Mutating a minibinder against an FG-GAP repeat protein

The target is an FG-GAP repeat protein from Alteromonadales, possibly a single domain of it.

Target sequence: MAEDGANTDIFGVRVALFGDTALISARRDDIEGVGADAGSAYIFERRKDKWTQTQKLVAPDGKADDRFARGVALNKDTALISAMHHDANGINTGALYVFKKQLGQWRFTSKVVASDGASEDRFGWNVALTDNTAIIASPHRDENGNASGAAYIQDFPD

Starting binder: DKKEKKRVELIFIAMKSYAKKKGIKFELEFDPKDPKKFLEKLLDKFLDILKKHGIKQVQLDFD

In silico complex, binder last:
Amino acid sequence: MAEDGANTDIFGVRVALFGDTALISARRDDIEGVGADAGSAYIFERRKDKWTQTQKLVAPDGKADDRFARGVALNKDTALISAMHHDANGINTGALYVFKKQLGQWRFTSKVVASDGASEDRFGWNVALTDNTAIIASPHRDENGNASGAAYIQDFPD
Amino acid sequence: DKKEKKRVELIFIAMKSYAKKKGIKFELEFDPKDPKKFLEKLLDKFLDILKKHGIKQVQLDFD
Repeated sequence: MAEDGANTDIFGVRVALFGDTALISARRDDIEGVGADAGSAYIFERRKDKWTQTQKLVAPDGKADDRFARGVALNKDTALISAMHHDANGINTGALYVFKKQLGQWRFTSKVVASDGASEDRFGWNVALTDNTAIIASPHRDENGNASGAAYIQDFPD
Repeated sequence: DKKEKKRVELIFIAMKSYAKKKGIKFELEFDPKDPKKFLEKLLDKFLDILKKHGIKQVQLDFD
């Protein structure tokens, strides 16, 4: 049976690299106790000439089909990981999860949603991060009735 | 496992594509036998090349 071609899941890979750290998306991971395609991201770090997967990151409020780690971005102390199918303010509104490196571990610190978000906005479709500033795409965000999308700028000081 | 192998293969393709666009030589043969071991080698080689070219931060999006 053919679906209407409404499957917007893009099979692919997202990798963010900074220094000796890699953040690798697995947005189609099934998470036990949460559900299918909840998604995860993996931290790899180089220590004494050996790469090791040091952490597996998941959304603290994750649900099936959230696709956590659709977008990933990394700098020295901040990891941004999106779940574009998260039901923040309606179905598939999207959310961004902020992890900070604290005492050698990447720890969840906050969740960012668009205050004007709506169903199918998919906030976090793409994420980019420089020193302390992120640009977050919401490609289906309807601004002024034209469904043109939006870009959000978010600062993450210190 | 099949998902891990595919994920590593896509990362390899994305890294080669990135290097090609930057005019950087990136010579490594894909070895599907042990995807985790290959990923470790891939990360090591790619990050060394980035460091040599003064590149501190990269995002790879491959569909």

All structures and binding effects described here are computed, not measured.

Round 1 makes R7L+E40Q in the binder. R7, in helix 1, rests against target A26, and E40, in helix 2, against target W51. The pair is likely a major setback. The variant has no reliable pose, so the loss cannot be traced to either mutation.

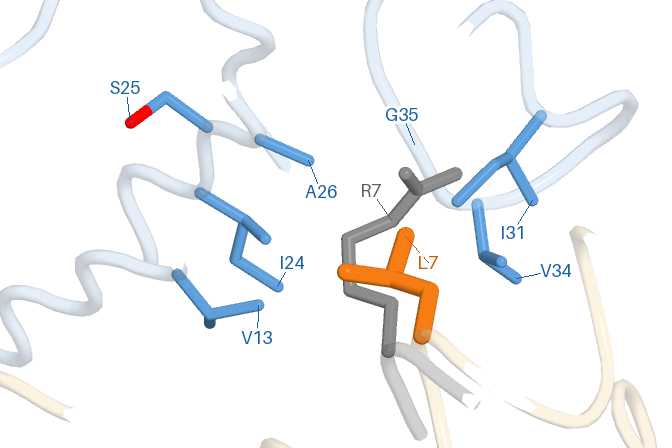
R7L near target V13, I24, S25 and A26, with the old side chain gray, the new one orange and target residues blue. In every panel, a dashed line is a polar contact in that particular model; the text follows the consensus of the predictions, so the two can differ.

Round 2 tries Q59R+L60Y+F62D in the binder's strand. Q59 hydrogen-bonds to the backbone of target V72 and V127 and touches A73, while L60 and F62 pair backbone to backbone with target V15 and V13. This binder is predicted to fall far short of the running best. Its placement is uncertain, perhaps because the larger or charged side chains disturb strand pairing.

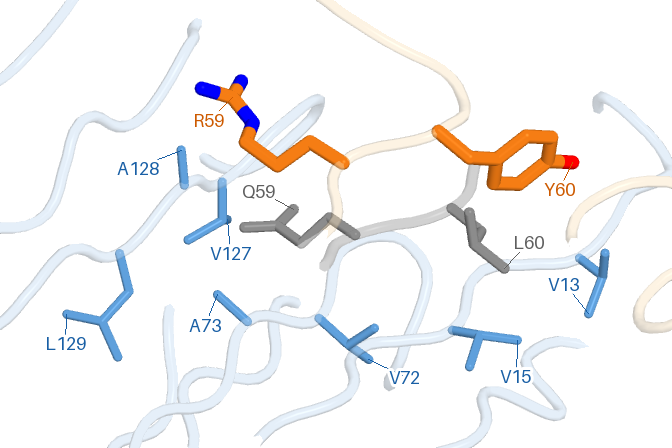
Q59R and L60Y, overlaid on the earlier pose, near target V15, V72, A73 and V127.

Round 3 makes L10F+V58A+L60I. L10, in helix 1, touches target F11 and V13, while V58 and L60 meet target L17 and V15 through both backbone and side chain. Predicted binding improves, and all three mutations are carried forward. F10 keeps the same neighbors, and A58 and I60 keep their backbone bonds but lose side-chain packing. These contacts do not explain the gain.

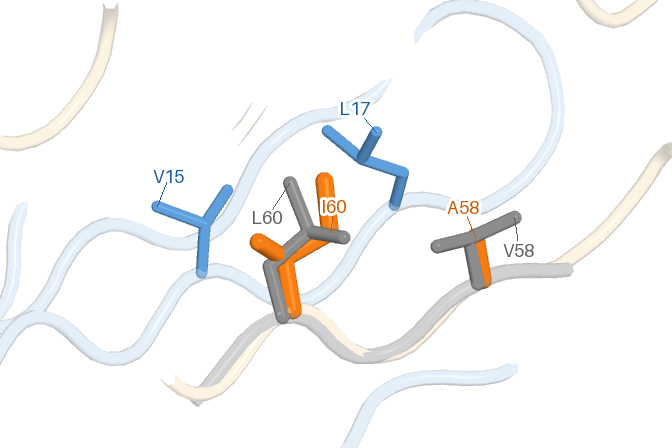
L60I and V58A beside target V15 and L17.

Round 4 tries E4Y+D61E. E4, in helix 1, has no lasting target contact, and D61 lies against target R14, forming a salt bridge. In the model, this variant seems to bind far more weakly than the running best. Yet E61 keeps both interactions, Y4 stays free, and binder F10 adds a contact with target I10. The cause is unclear.

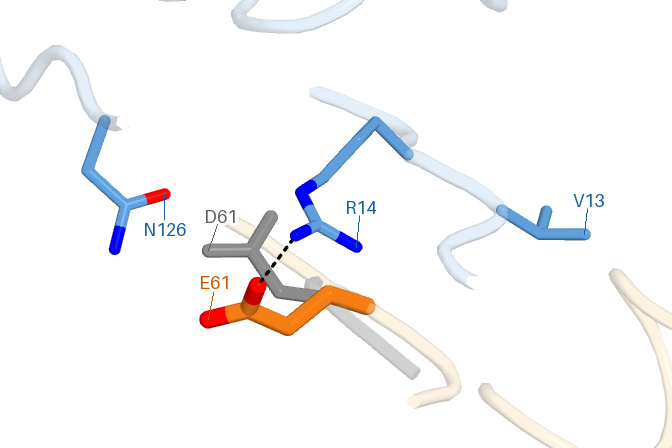
D61E near target V13, R14 and N126.

Round 5 makes E40N+D63N. E40 touches target W51, and D63, the binder's last residue, forms a second salt bridge with target R14. Given these mutations, the model expects diminished binding. N40 still touches W51, but N63 only grazes target T8 and R14, and binder K6 leaves target F11. The missing charge pair is a plausible cause.

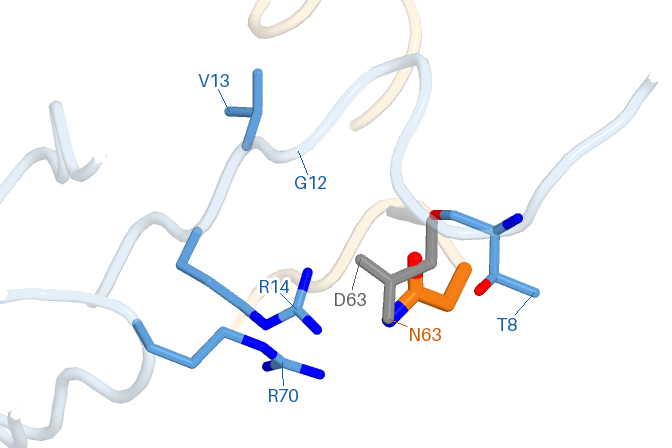
D63N near target T8, G12 and R14.

Round 6 tries K5E+D63N, removing the same acid from beside target R14 and changing a helix 1 lysine with no regular target contact. The resulting binder is predicted to bind more weakly. E5 makes no steady contact either, and N63 only brushes target T8, G12 and R14. Two losses sharing D63N suggest that the salt bridge matters, though neither isolates it.

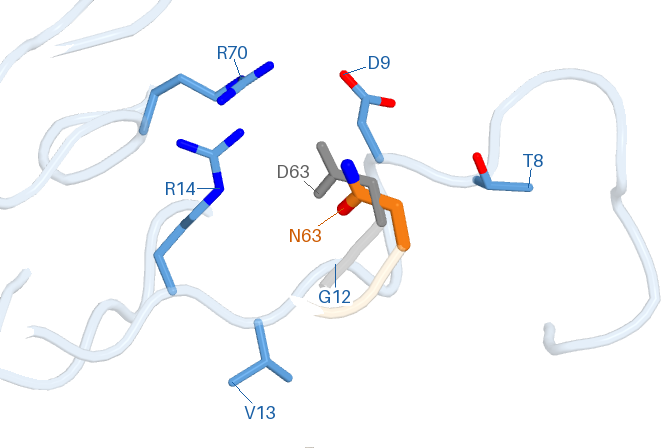
D63N near target T8, D9, G12 and R14.

Round 7 makes L43R+D44Y+D63S. In helix 2, L43 nestles against target A22, F44 and W51, and D44 touches W51 and pairs with target R46. D63 pairs with target R14. The combination is likely a severe setback. The binder docks differently, with R43 on target I24, Y44 on target F44 and W51, and S63 free. Putting a charge on a hydrophobic patch while removing two salt bridges probably costs too much.

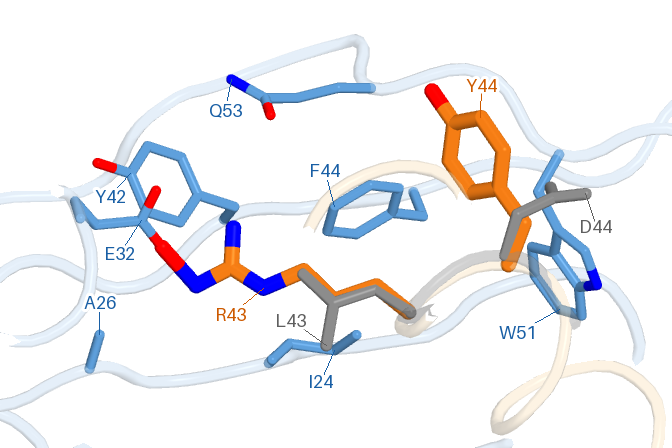
L43R and D44Y near target I24, F44 and W51, with the old binder overlaid on the new pose.

Round 8 tries K51R+D61Y. K51, in helix 2, forms a salt bridge with target D20 but sits near the like-charged target R46, and D61 pairs with target R14. This binder underperforms the running best in the prediction. R51 loses D20 yet stays near R46, and Y61 touches R14 without offsetting its charge. Binder K6 and Q59 also stop packing on target F11 and A73. The lost salt bridges may account for the decline.

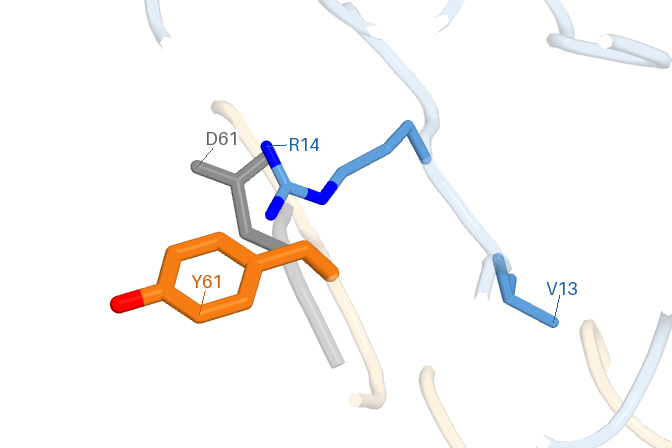
D61Y beside target V13 and R14.

Round 9 makes I60W+D61V in the strand, where I60 bonds to the backbone of target V15 and D61 pairs with target R14. Predicted binding drops sharply, and no dependable pose emerges. Tryptophan may be too bulky here, and valine cannot form a salt bridge.

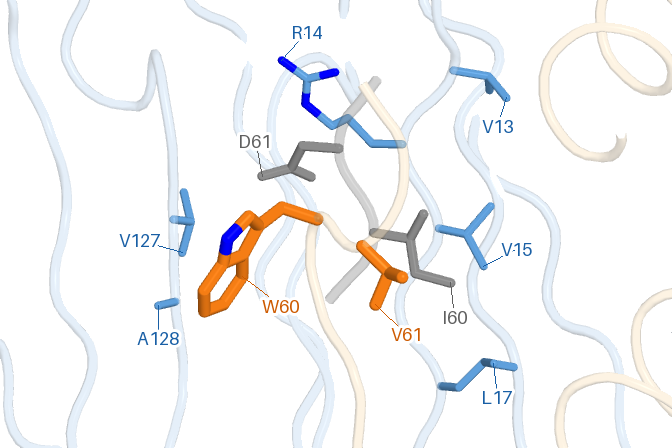
I60W and D61V near target R14, V15 and L17.

Round 10 tries L50K+Q59L. L50, in helix 2, skims target L17, and Q59 bonds to the backbone of target V72 and V127. The modelled variant appears to bind much less strongly than the running best, and its position is unresolved. Leucine lacks glutamine's hydrogen-bonding amide, though a lysine beside the hydrophobic L17 could also hurt.

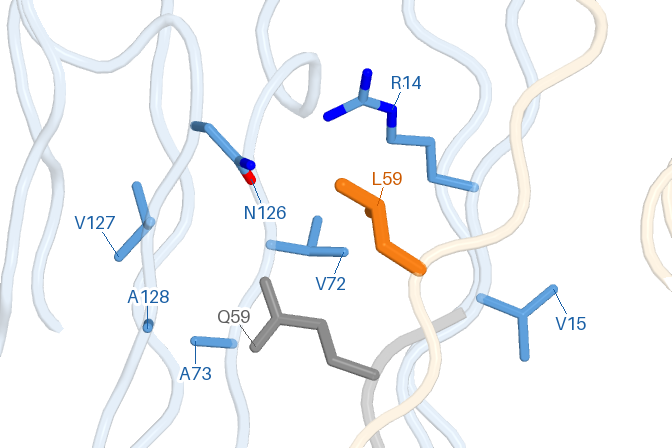
Q59L near target V72, A73 and V127.

Round 11 makes L43M+D44L+Q59M. L43 sits on the target's A22, F44 and W51 patch, D44 pairs with target R46, and Q59 bonds to the target backbone. The model expects greatly diminished binding and cannot place the binder with confidence. Both D44 and Q59 become nonpolar, so lost polar contacts are a reasonable suspect.

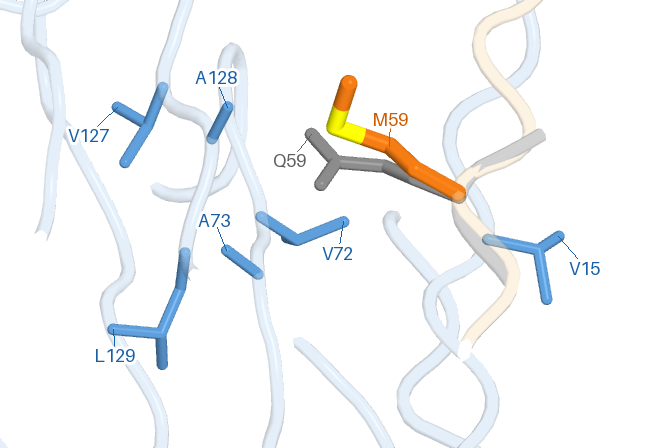
Q59M, overlaid on the earlier pose, near target V72, A73 and V127.

Round 12 tries R7H+K56E. In the running best, R7 touches target A26 and forms a salt bridge with target D29. K56, in the loop before the strand, lies on target F18 and bonds backbone to backbone with target G19. With these changes, the binder is predicted to bind more strongly, and both are kept. H7 trades its old contacts for a hydrogen bond to the backbone of target S25, E56 keeps the lysine's contacts, and binder K3 loses a bond to the backbone of target R28. The compact, polar histidine may suit this spot, but either mutation could be responsible.

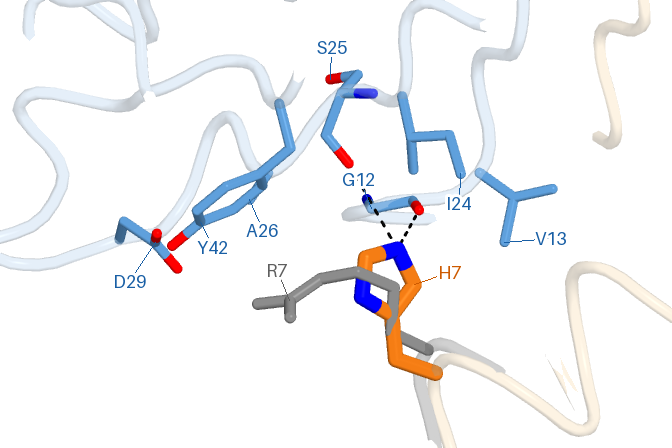
R7H near target S25, A26 and D29.

Round 13 makes M15V+E56Y. M15, in helix 1, lightly touches target V15 and L17, and E56 meets target F18 and G19. The pair is likely a setback. Binder V15 makes no steady contact, Y56 keeps the G19 bond but leaves F18, and binder I11 leaves target V15. Thinner packing may outweigh two gains, binder K3 bonding to target R28 and binder L43 touching target I24.

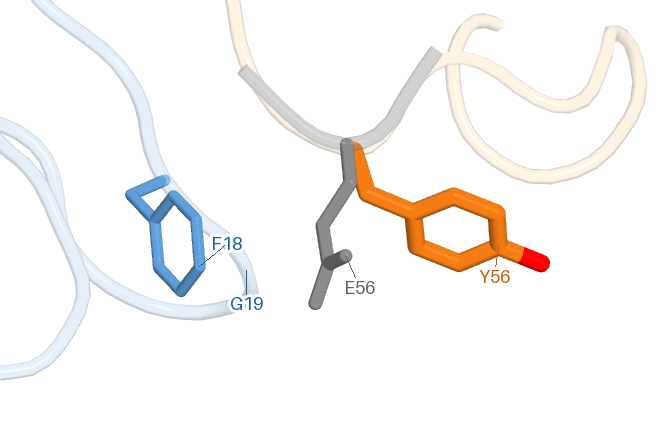
E56Y beside target F18 and G19.

Round 14 tries D44K+E56R. D44 contacts target R46 and W51, and E56 contacts target F18 and G19. This binder is predicted to perform far below the running best, with no trustworthy pose. Position 56 has already accommodated a positive lysine, so repulsion between K44 and target R46 is the likelier explanation.

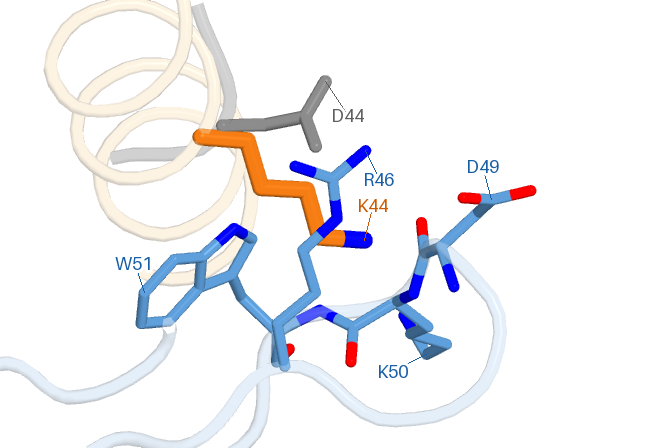
D44K, overlaid on the earlier pose, near target R46, K50 and W51.

Round 15 makes D44Y+D63Q, replacing acids that pair with target R46 and R14. Computed binding is greatly reduced, and the pose shifts. Y44 lies on target F44, W51 and T52 and bonds to the backbone of Q53, while Q63 just grazes target F11 and G12. Hydrophobic contacts reshuffle, with binder I11 and L39 leaving target I24 and binder L43 reaching it. The new contacts apparently cannot replace two salt bridges.

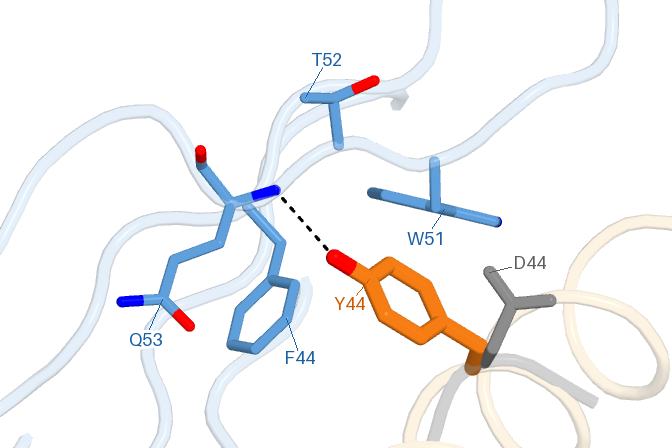
D44Y near target F44, W51, T52 and Q53, with the old binder overlaid on the new pose.

Round 16 tries E40S+L43F+F46L in helix 2. E40 touches target W51, L43 the patch around it, and F46 target L17. The variant seems, by prediction, to bind less strongly than the running best. It adopts another pose, in which S40 is free, F43 rests on target I24, A26 and F44, and L46 barely reaches target V13 and V15. The changed side-chain sizes probably spoil the fit against W51 and L17.

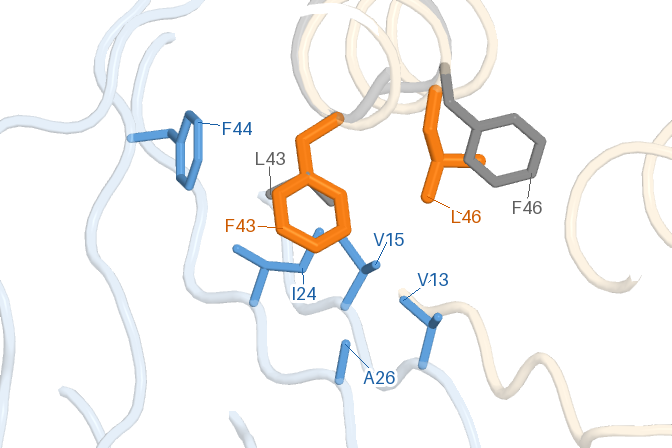
L43F and F46L near target V13, V15, I24, A26 and F44, with the old binder overlaid on the new pose.

The best design overall comes from round 12 and carries R7H+L10F+K56E+V58A+L60I. It has a confidently modelled interface and is predicted to bind far better than the starting binder.

Final binder: DKKEKKHVEFIFIAMKSYAKKKGIKFELEFDPKDPKKFLEKLLDKFLDILKKHGIEQAQIDFD

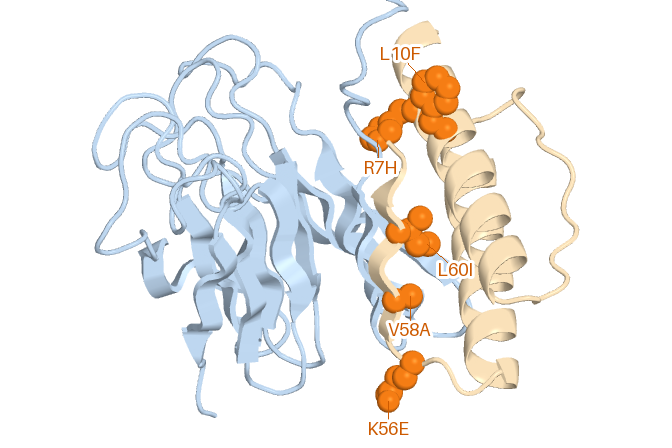
The final complex, with the target pale blue, the binder pale orange and side chains that differ from the start as orange spheres.

Since mutations always came in groups, the lessons for single positions are inferences. The predictions favor a binder whose residues 56, 58, 60 and 62 pair backbone to backbone with target G19, L17, V15 and V13. Alanine suffices at 58, and isoleucine suits 60. Glutamines at 57 and 59 reach further target backbone groups, and every variant that replaces Q59 fares much worse.

On the helices, the predictions favor hydrophobic I11, L39, L43, F46 and L47 covering target V15, L17, A22, I24, F44 and W51, with histidine at 7 bonding to target S25. They also favor acids facing the target's arginines: binder D44 and D48 at R46, and binder D61 and D63 at R14. Even glutamate at 61 appears only in a much poorer variant. The changes to avoid are neutralizing or reversing those acids, putting a large aromatic at 60, and placing charge or extra bulk at 43.